Q: The target is a DUF306 domain-containing protein from Gemmatimonadota, possibly just one domain of it, and the binder is a nanobody.

Target sequence: MKRLPQLLALAAVLACSDAPFAPTVENMAGDYTAHVLLTSDNAGAVDWIARGATLTLGLGRDGTTSGHLFVPGGGDGGSDLDADMAGVWLLVGGKVSFGQTADTFVRNMDFVPSQDRLSGDHTFDDGTRVRVVLTK

Starting design: QVQLQESGGGLVQAGGSLRLSCAASGYTISNDIVAWYRQAPGKEREFVAAIDGDGDTNYADSVKGRFTISRDNAKNTVYLQMNSLKPEDTAVYYCAALPTRGYDKTLYWGQGTQVTVSS

Backbone model:
């Protein structure tokens, strides 16, 4: 008695039909505020929001950005990091990337978009890990 | 000096097609994110399309299915193929490039090319 081919009937049931959010320029545009800004390295971790840091990012439908970054004591040599967030943003390849005049961690890492949220988690070449979560 | 130059704009009848080019000089745009924006008189500049170094694309809803972004790294050029053009596509079209390598993450903009779609 030959084998019966009954093994393939169920493969189509698990198609990913329930993707709850598809980022677009239209649905990601808006005014974001950071609620998480953490740095960590071999010496420990710092919660910069708890230390008074602020980051606002306006994402325009025209592809522009606005807002401000202030990180007290978070700049080179222990100076304050204080920068205008003016520039552009691009949504492609499942990521949000920034092109800004100011040279900060914001333009130097990619963010994962989700509903009303931007999440960044990047370890730079010097071993410093930066974690950022913004919501609108 | 780094320059982006758009070309291929012009006057076209509704339903027609144009291909815009964004050619880079003074630097190589391979692996960069490149985008097209447009601005009609009295309106805000708006996103049209983007392509990354891996060839992934994104389009504004108003142009999906009609416009196609592509790149030719051998020619250091990105294209926007615009089909089924409508009067509301009338605008100055700008390309912008975001370098993904090196220290310079400055956005480069072209000067723009006019597209006029007559009814």
């Amino acid at each position: 008695m030959k084998r019966l081919p009954q093994l393939l009937a169920l493969a189509a049931v698990l198609a990913c039909s329930d993707a709850p959010f598809a980022p677009t320029v239209e649905n990601m545009a808006g005014d974001y505020t950071a609620h998480v800004l953490l740095t960590s390295d071999n010496a420990g971790a710092v919660d910069w929001i708890a230390r008074g840091a602020t980051l606002t990012l306006g994402l325009g439908r025209d592809g522009t950005t606005s807002g401000h970054l202030f990180v007290p004591g978070g700049g080179d040599g222990g100076s304050d990091l204080d920068a205008d967030m003016a520039g552009v943003w691009l949504l492609v390849g499942g990521k949000v990337s920034f092109g800004q005049t100011a040279d900060t961690f914001v333009r130097n890492m990619d963010f994962v978009p989700s509903q009303d949220r931007l999440s960044g988690d990047h370890t730079f070449d010097d071993g410093t890990r930066v974690r950022v979560v913004l919501t609108k | 000096q780094v320059q982006l130059q758009e070309s291929g704009g012009g006057l076209v009848q509704a339903g027609g097609s144009l291909r815009l080019s964004c050619a880079a000089s003074g630097y190589t745009i391979s692996n960069d994110i490149v985008a097209w924006y447009r601005q009609a008189p009295g309106k805000e500049r708006e996103f049209v399309a983007a392509i990354d170094g891996d060839g992934d694309t994104n389009y504004a809803d108003s142009v999906k299915g009609r416009f196609t972004i592509s790149r030719d790294n051998a020619k250091n050029t990105v294209y926007l193929q615009m089909n089924s053009l409508k009067p509301e596509d009338t605008a100055v079209y700008y390309c912008a490039a975001l370098p993904t390598r090196g220290y310079d993450k400055t956005l480069y903009w072209g000067q723009g090319t006019q597209v006029t779609v007559s009814s």

How does this design sit on the target?

A: Nothing here comes from an assay; structures and effects on binding alike are a model's predictions. Numbering runs sequentially along each chain, not by an antibody scheme.

The nanobody gathers around a target strand carrying L90, L91 and V92. Binder I33 in CDR1 and A50, D52 and N58 in CDR2 all touch target V92, while framework Y37 and CDR3 L98 join I33 against target L90. Further along CDR3, binder K105 meets target R107, and binder L107 rests on target V88.

Q: The first trial is N58G. Binder N58 hydrogen-bonds to the backbone of target L91 and lies against L91 and V92. I claim the variant binds better than the parent sequence, meaning the best design so far. Agree or disagree?

A: Disagree; it is predicted to bind far worse. No reliable bound arrangement emerges. Glycine has no side chain, so the likely cost is that hydrogen bond.

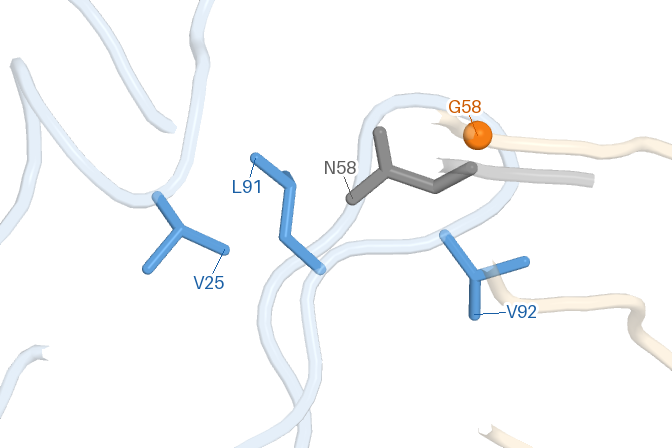
Binder N58G beside target V25, L91 and V92, with the old side chain gray, the new residue orange and target residues blue. Each close-up shows one of several predicted models, with close polar atoms joined by dashes; some don't hold up in repeat predictions, and the text doesn't count them.

Q: N58Y puts a tyrosine in place of the same asparagine by target L91 and V92. How would you summarise the consequence?

A: Greatly reduced binding is predicted, with no trustworthy placement on the target. Tyrosine can hydrogen-bond, but its hydroxyl probably reaches too far to stand in for the short amide.

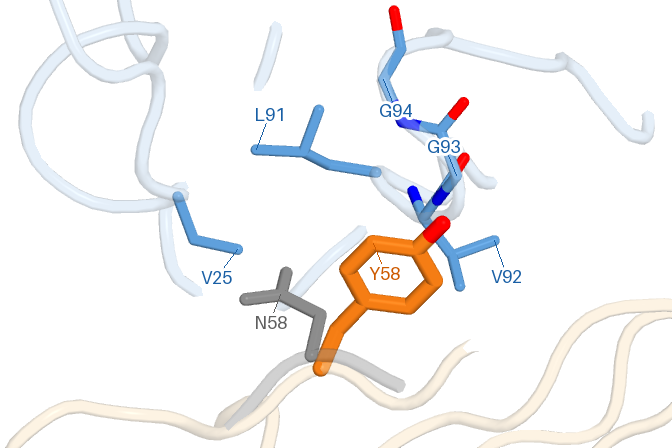
Binder N58Y, overlaid on the parent's pose, near target V25, L91, V92, G93 and G94.

Q: Binder D52 leans on target V92. Would the nanobody bind better or worse after D52H?

A: Far worse, by the prediction. The complex is too uncertain to assign contacts, though a histidine ring may be too bulky beside V92.

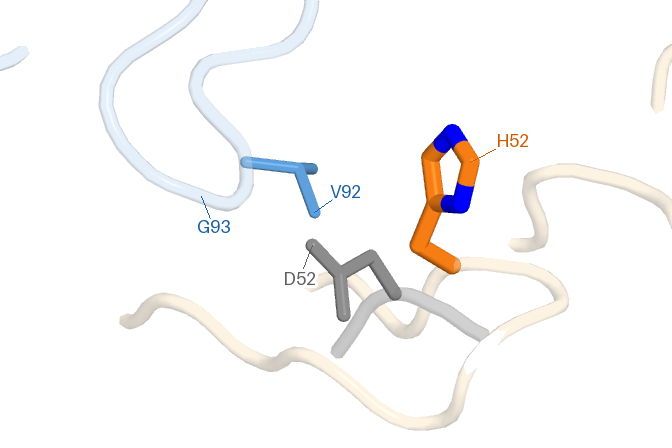
Binder D52H beside target V92 and G93.

Q: Binder K105 touches target R107. Suppose K105R is introduced. What happens to binding?

A: It is predicted to improve, and this variant becomes the parent sequence. R105 lies against target N108 and forms a salt bridge with target D110, although binder Y37 loses touch with target D62 and G63. Arginine's longer reach and broad charged tip probably suit that carboxylate better than lysine does.

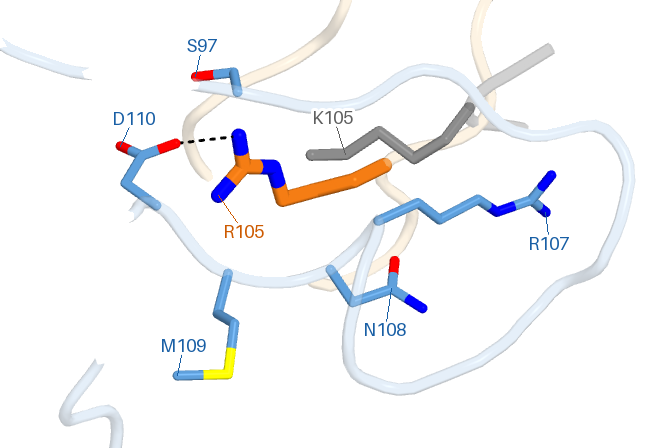
Binder K105R among target S97, R107, N108, M109 and D110.

Q: On this parent, binder N58 still bonds to target L91 and touches V92. Would an N58Y variant outcompete it for the target?

A: No, it is expected to lose heavily, again without a dependable pose. The arginine in CDR3 apparently cannot make up for disturbing this CDR2 contact.

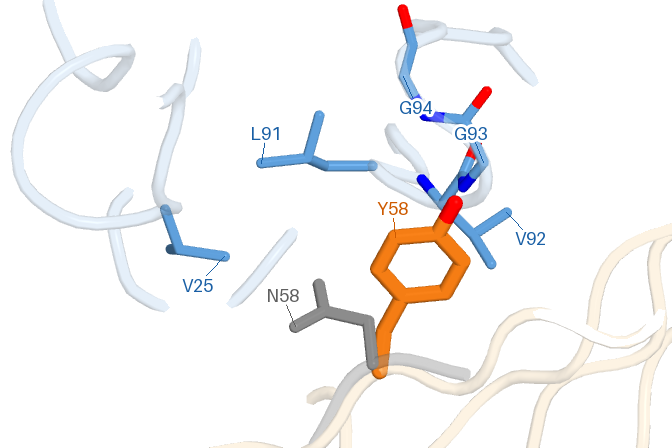
Binder N58Y, overlaid on the K105R parent's pose, near target V25, L91, V92, G93 and G94.

Q: N58D keeps the shape of the residue that bonds to target L91. My claim is that it beats the parent sequence. Do you agree?

A: No; modelled binding is far worse, and no convincing complex forms. Aspartate trades the amide's hydrogen-bond donor for a negative charge, which would be a poor match if the partner is a backbone carbonyl. Shape alone seems insufficient.

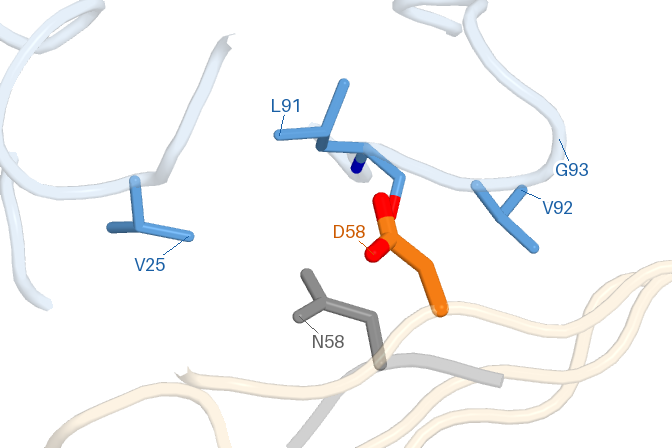
Binder N58D beside target V25, L91, V92 and G93.

Q: Binder A50 only grazes target L90 and V92 in the parent sequence. What is the consequence of A50M, in brief?

A: Sharply reduced binding is predicted, and the nanobody's position becomes uncertain. Light contact need not mean spare room, and methionine may crowd the strand.

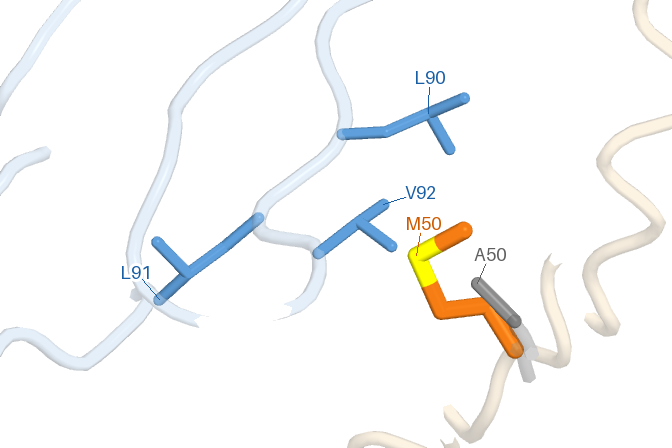
Binder A50M facing target L90, L91 and V92.

Q: A50F replaces that alanine, at the fringe of target L90 and V92, with an aromatic ring. Better or worse?

A: Much worse, as computed, with no reliable pose to inspect. Both a flexible and a rigid hydrophobic replacement fare badly, which suggests that size is the problem.

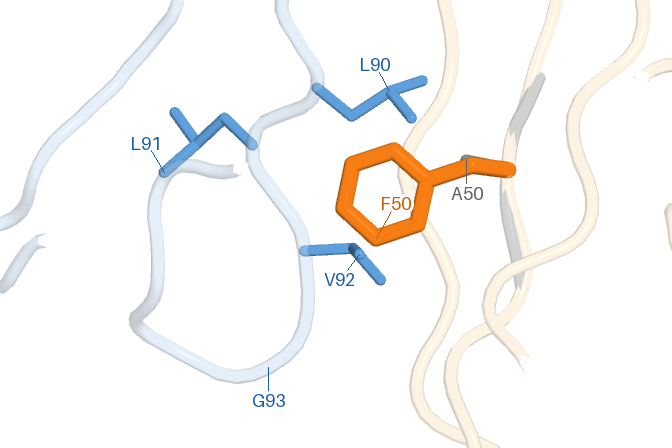
Binder A50F, overlaid on the parent's pose, facing target L90, L91, V92 and G93.

Q: Binder I33 nestles against target L90 and V92. Suppose the swap is I33Y. What follows?

A: Predicted binding weakens greatly, and no clear docking emerges. Isoleucine plausibly fits these two aliphatic side chains in a way that a larger ring with a polar tip cannot.

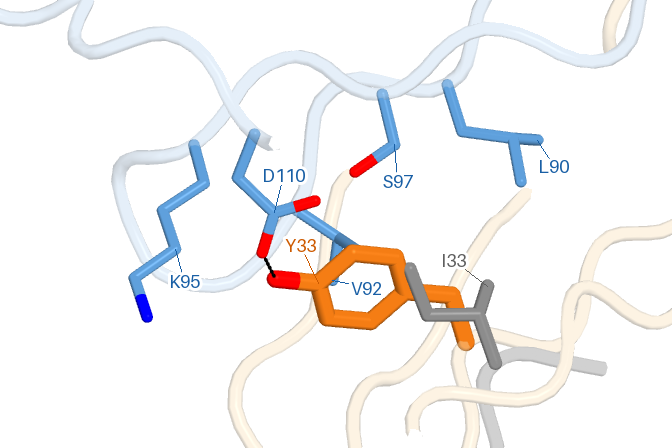
Binder I33Y near target L90, V92, K95, S97 and D110.

Q: N58V puts a hydrophobic side chain where binder N58 bonds to target L91 and touches V92. Would it outcompete the parent sequence?

A: No, it is predicted to lose by a wide margin, with its placement unresolved. Valine is near asparagine in size, but its side chain cannot hydrogen-bond. Despite the greasy neighbours, the target backbone seems to be the partner that matters.

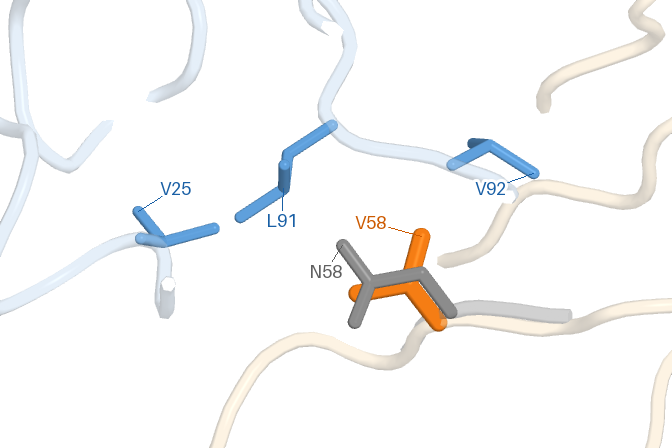
Binder N58V beside target V25, L91 and V92.

Q: Binder Y103, in CDR3, has no lasting contact with the target. I claim Y103D makes a better binder. Agree or disagree?

A: Agree, it is predicted to bind better, and the swap joins K105R in the parent sequence. Binder D103 sits against target F124 and D125 and hydrogen-bonds to the backbone of D125. This brings two negative charges close, but the new bond and packing presumably outweigh the repulsion.

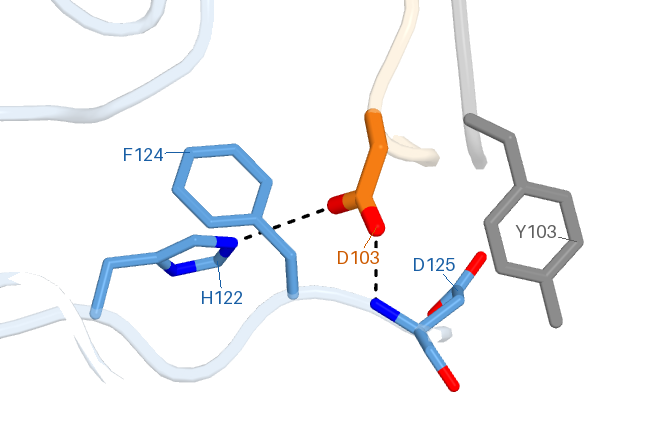
Binder Y103D near target H122, F124 and D125.

Q: Binder L107 now rests on target G99. How would you sum up L107Q?

A: Reduced binding is predicted, so leucine stays. Glutamine keeps the G99 contact and hydrogen-bonds to the backbones of target G99 and Q100. Binder A35 also reaches target L90, and binder R105 gains a bond to the backbone of target N108. These gains don't explain the decline, though pulling a polar amide out of water may cost more than they return.

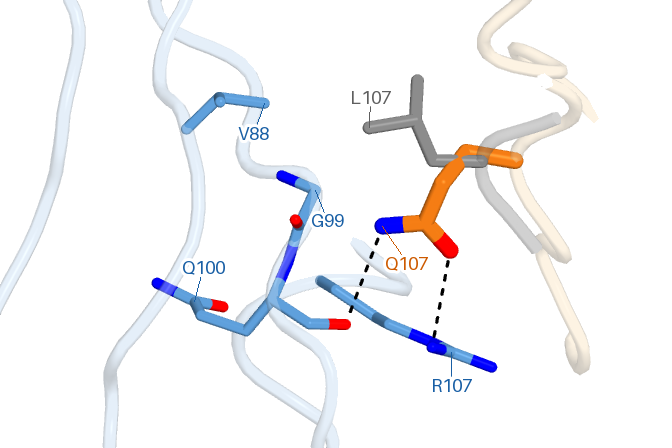
Binder L107Q among target V88, G99, Q100 and R107.

Q: Binder R105 touches target N108 and M109, bonds to N108 through its backbone, and pairs with D110. Is binding better or worse after R105Y?

A: Worse, according to the prediction, so arginine stays. Tyrosine keeps the backbone bond and lies along target R107, N108, M109 and D110, and binder D104 no longer sits near the like charge of target D103. The salt bridge is gone, however, and broader packing apparently does not replace it.

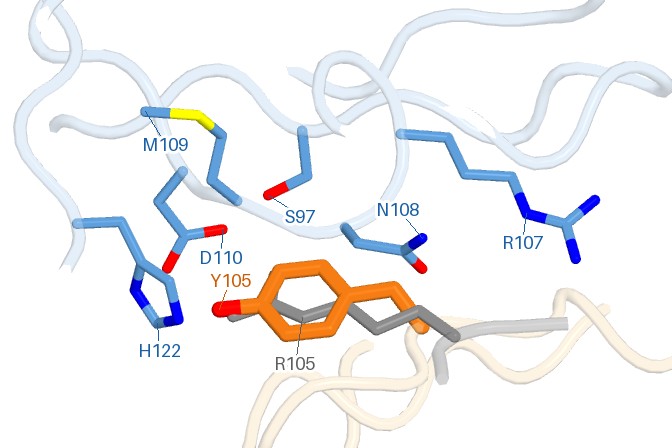
Binder R105Y among target S97, R107, N108, M109, D110 and H122.

Q: Binder P99, also in CDR3, makes no consistent target contact. Suppose P99V is introduced. What happens?

A: Binding is expected to improve, and the swap is carried forward. Valine makes no consistent contact either, but binder L98 gains contact with target F98 and binder L107 with target V88, while binder R105 leaves target M109. The effect is probably indirect, as removing proline's backbone constraint may let the loop settle differently.

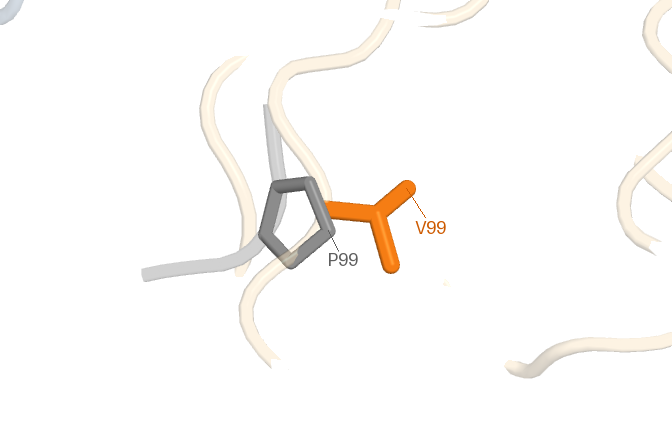
Binder P99V, with no target residue near enough to draw.

Q: Binder N58 now touches target L91 and still bonds to its backbone. Would an N58S variant outcompete the parent sequence?

A: Plausibly not; they are predicted to be about evenly matched, so asparagine stays. Serine keeps the hydrogen bond but not the packing against L91, and binder Y37 loses contact with target L90. Set beside glycine, tyrosine, aspartate and valine, this suggests that the position needs a small, neutral hydrogen-bond donor, although those swaps sit on earlier parents.

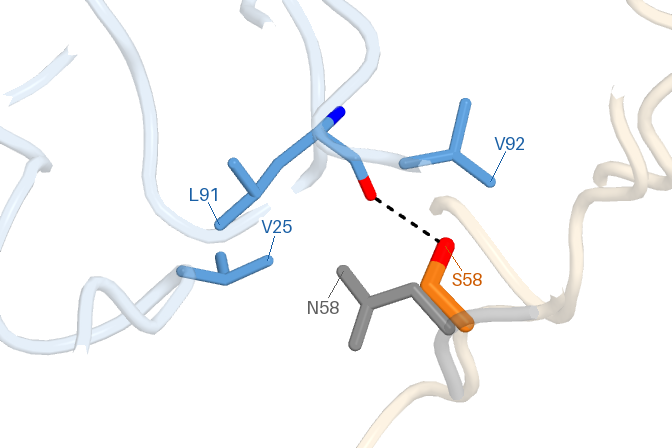
Binder N58S beside target V25, L91 and V92.

Q: Which design ranks highest overall?

A: The P99V/Y103D/K105R variant, which has a confidently modelled interface and is predicted to bind far better than the starting design.

Its sequence is: QVQLQESGGGLVQAGGSLRLSCAASGYTISNDIVAWYRQAPGKEREFVAAIDGDGDTNYADSVKGRFTISRDNAKNTVYLQMNSLKPEDTAVYYCAALVTRGDDRTLYWGQGTQVTVSS

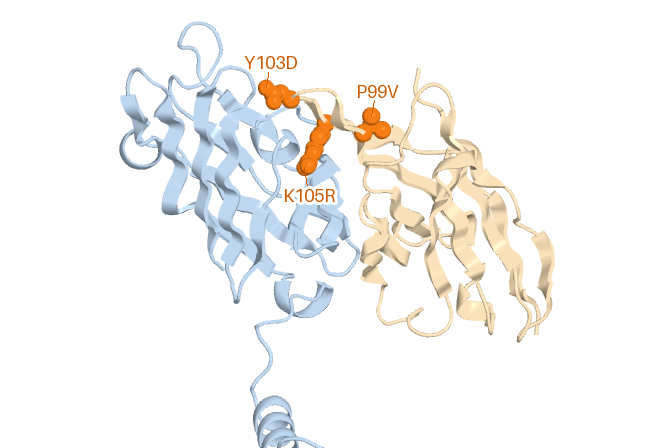
The whole final complex, with the target pale blue, the binder pale orange and the side chains changed by P99V/Y103D/K105R as orange spheres.

Q: What does this target want from a binder?

A: The predictions favor a close fit around the target strand from L90 to V92. Binder I33, Y37, F47 and L98 cover target L90, binder I33 and D52 meet V92, and a small neutral donor at binder position 58, asparagine or serine, holds the backbone of L91.

In CDR3, they favor arginine at 105 to pair with target D110, aspartate at 103 to reach the backbone of target D125, and valine over proline at 99. Binder D104 adds a salt bridge to target R107, while the hydrophobic binder residues L107 and W109 cover target V88.

The predictions argue most strongly against extra bulk at binder positions 33, 50 and 52, and against glycine or an acidic, aliphatic or aromatic side chain at 58. They also disfavor, less severely, tyrosine at 105 and glutamine at 107, even though both make new contacts.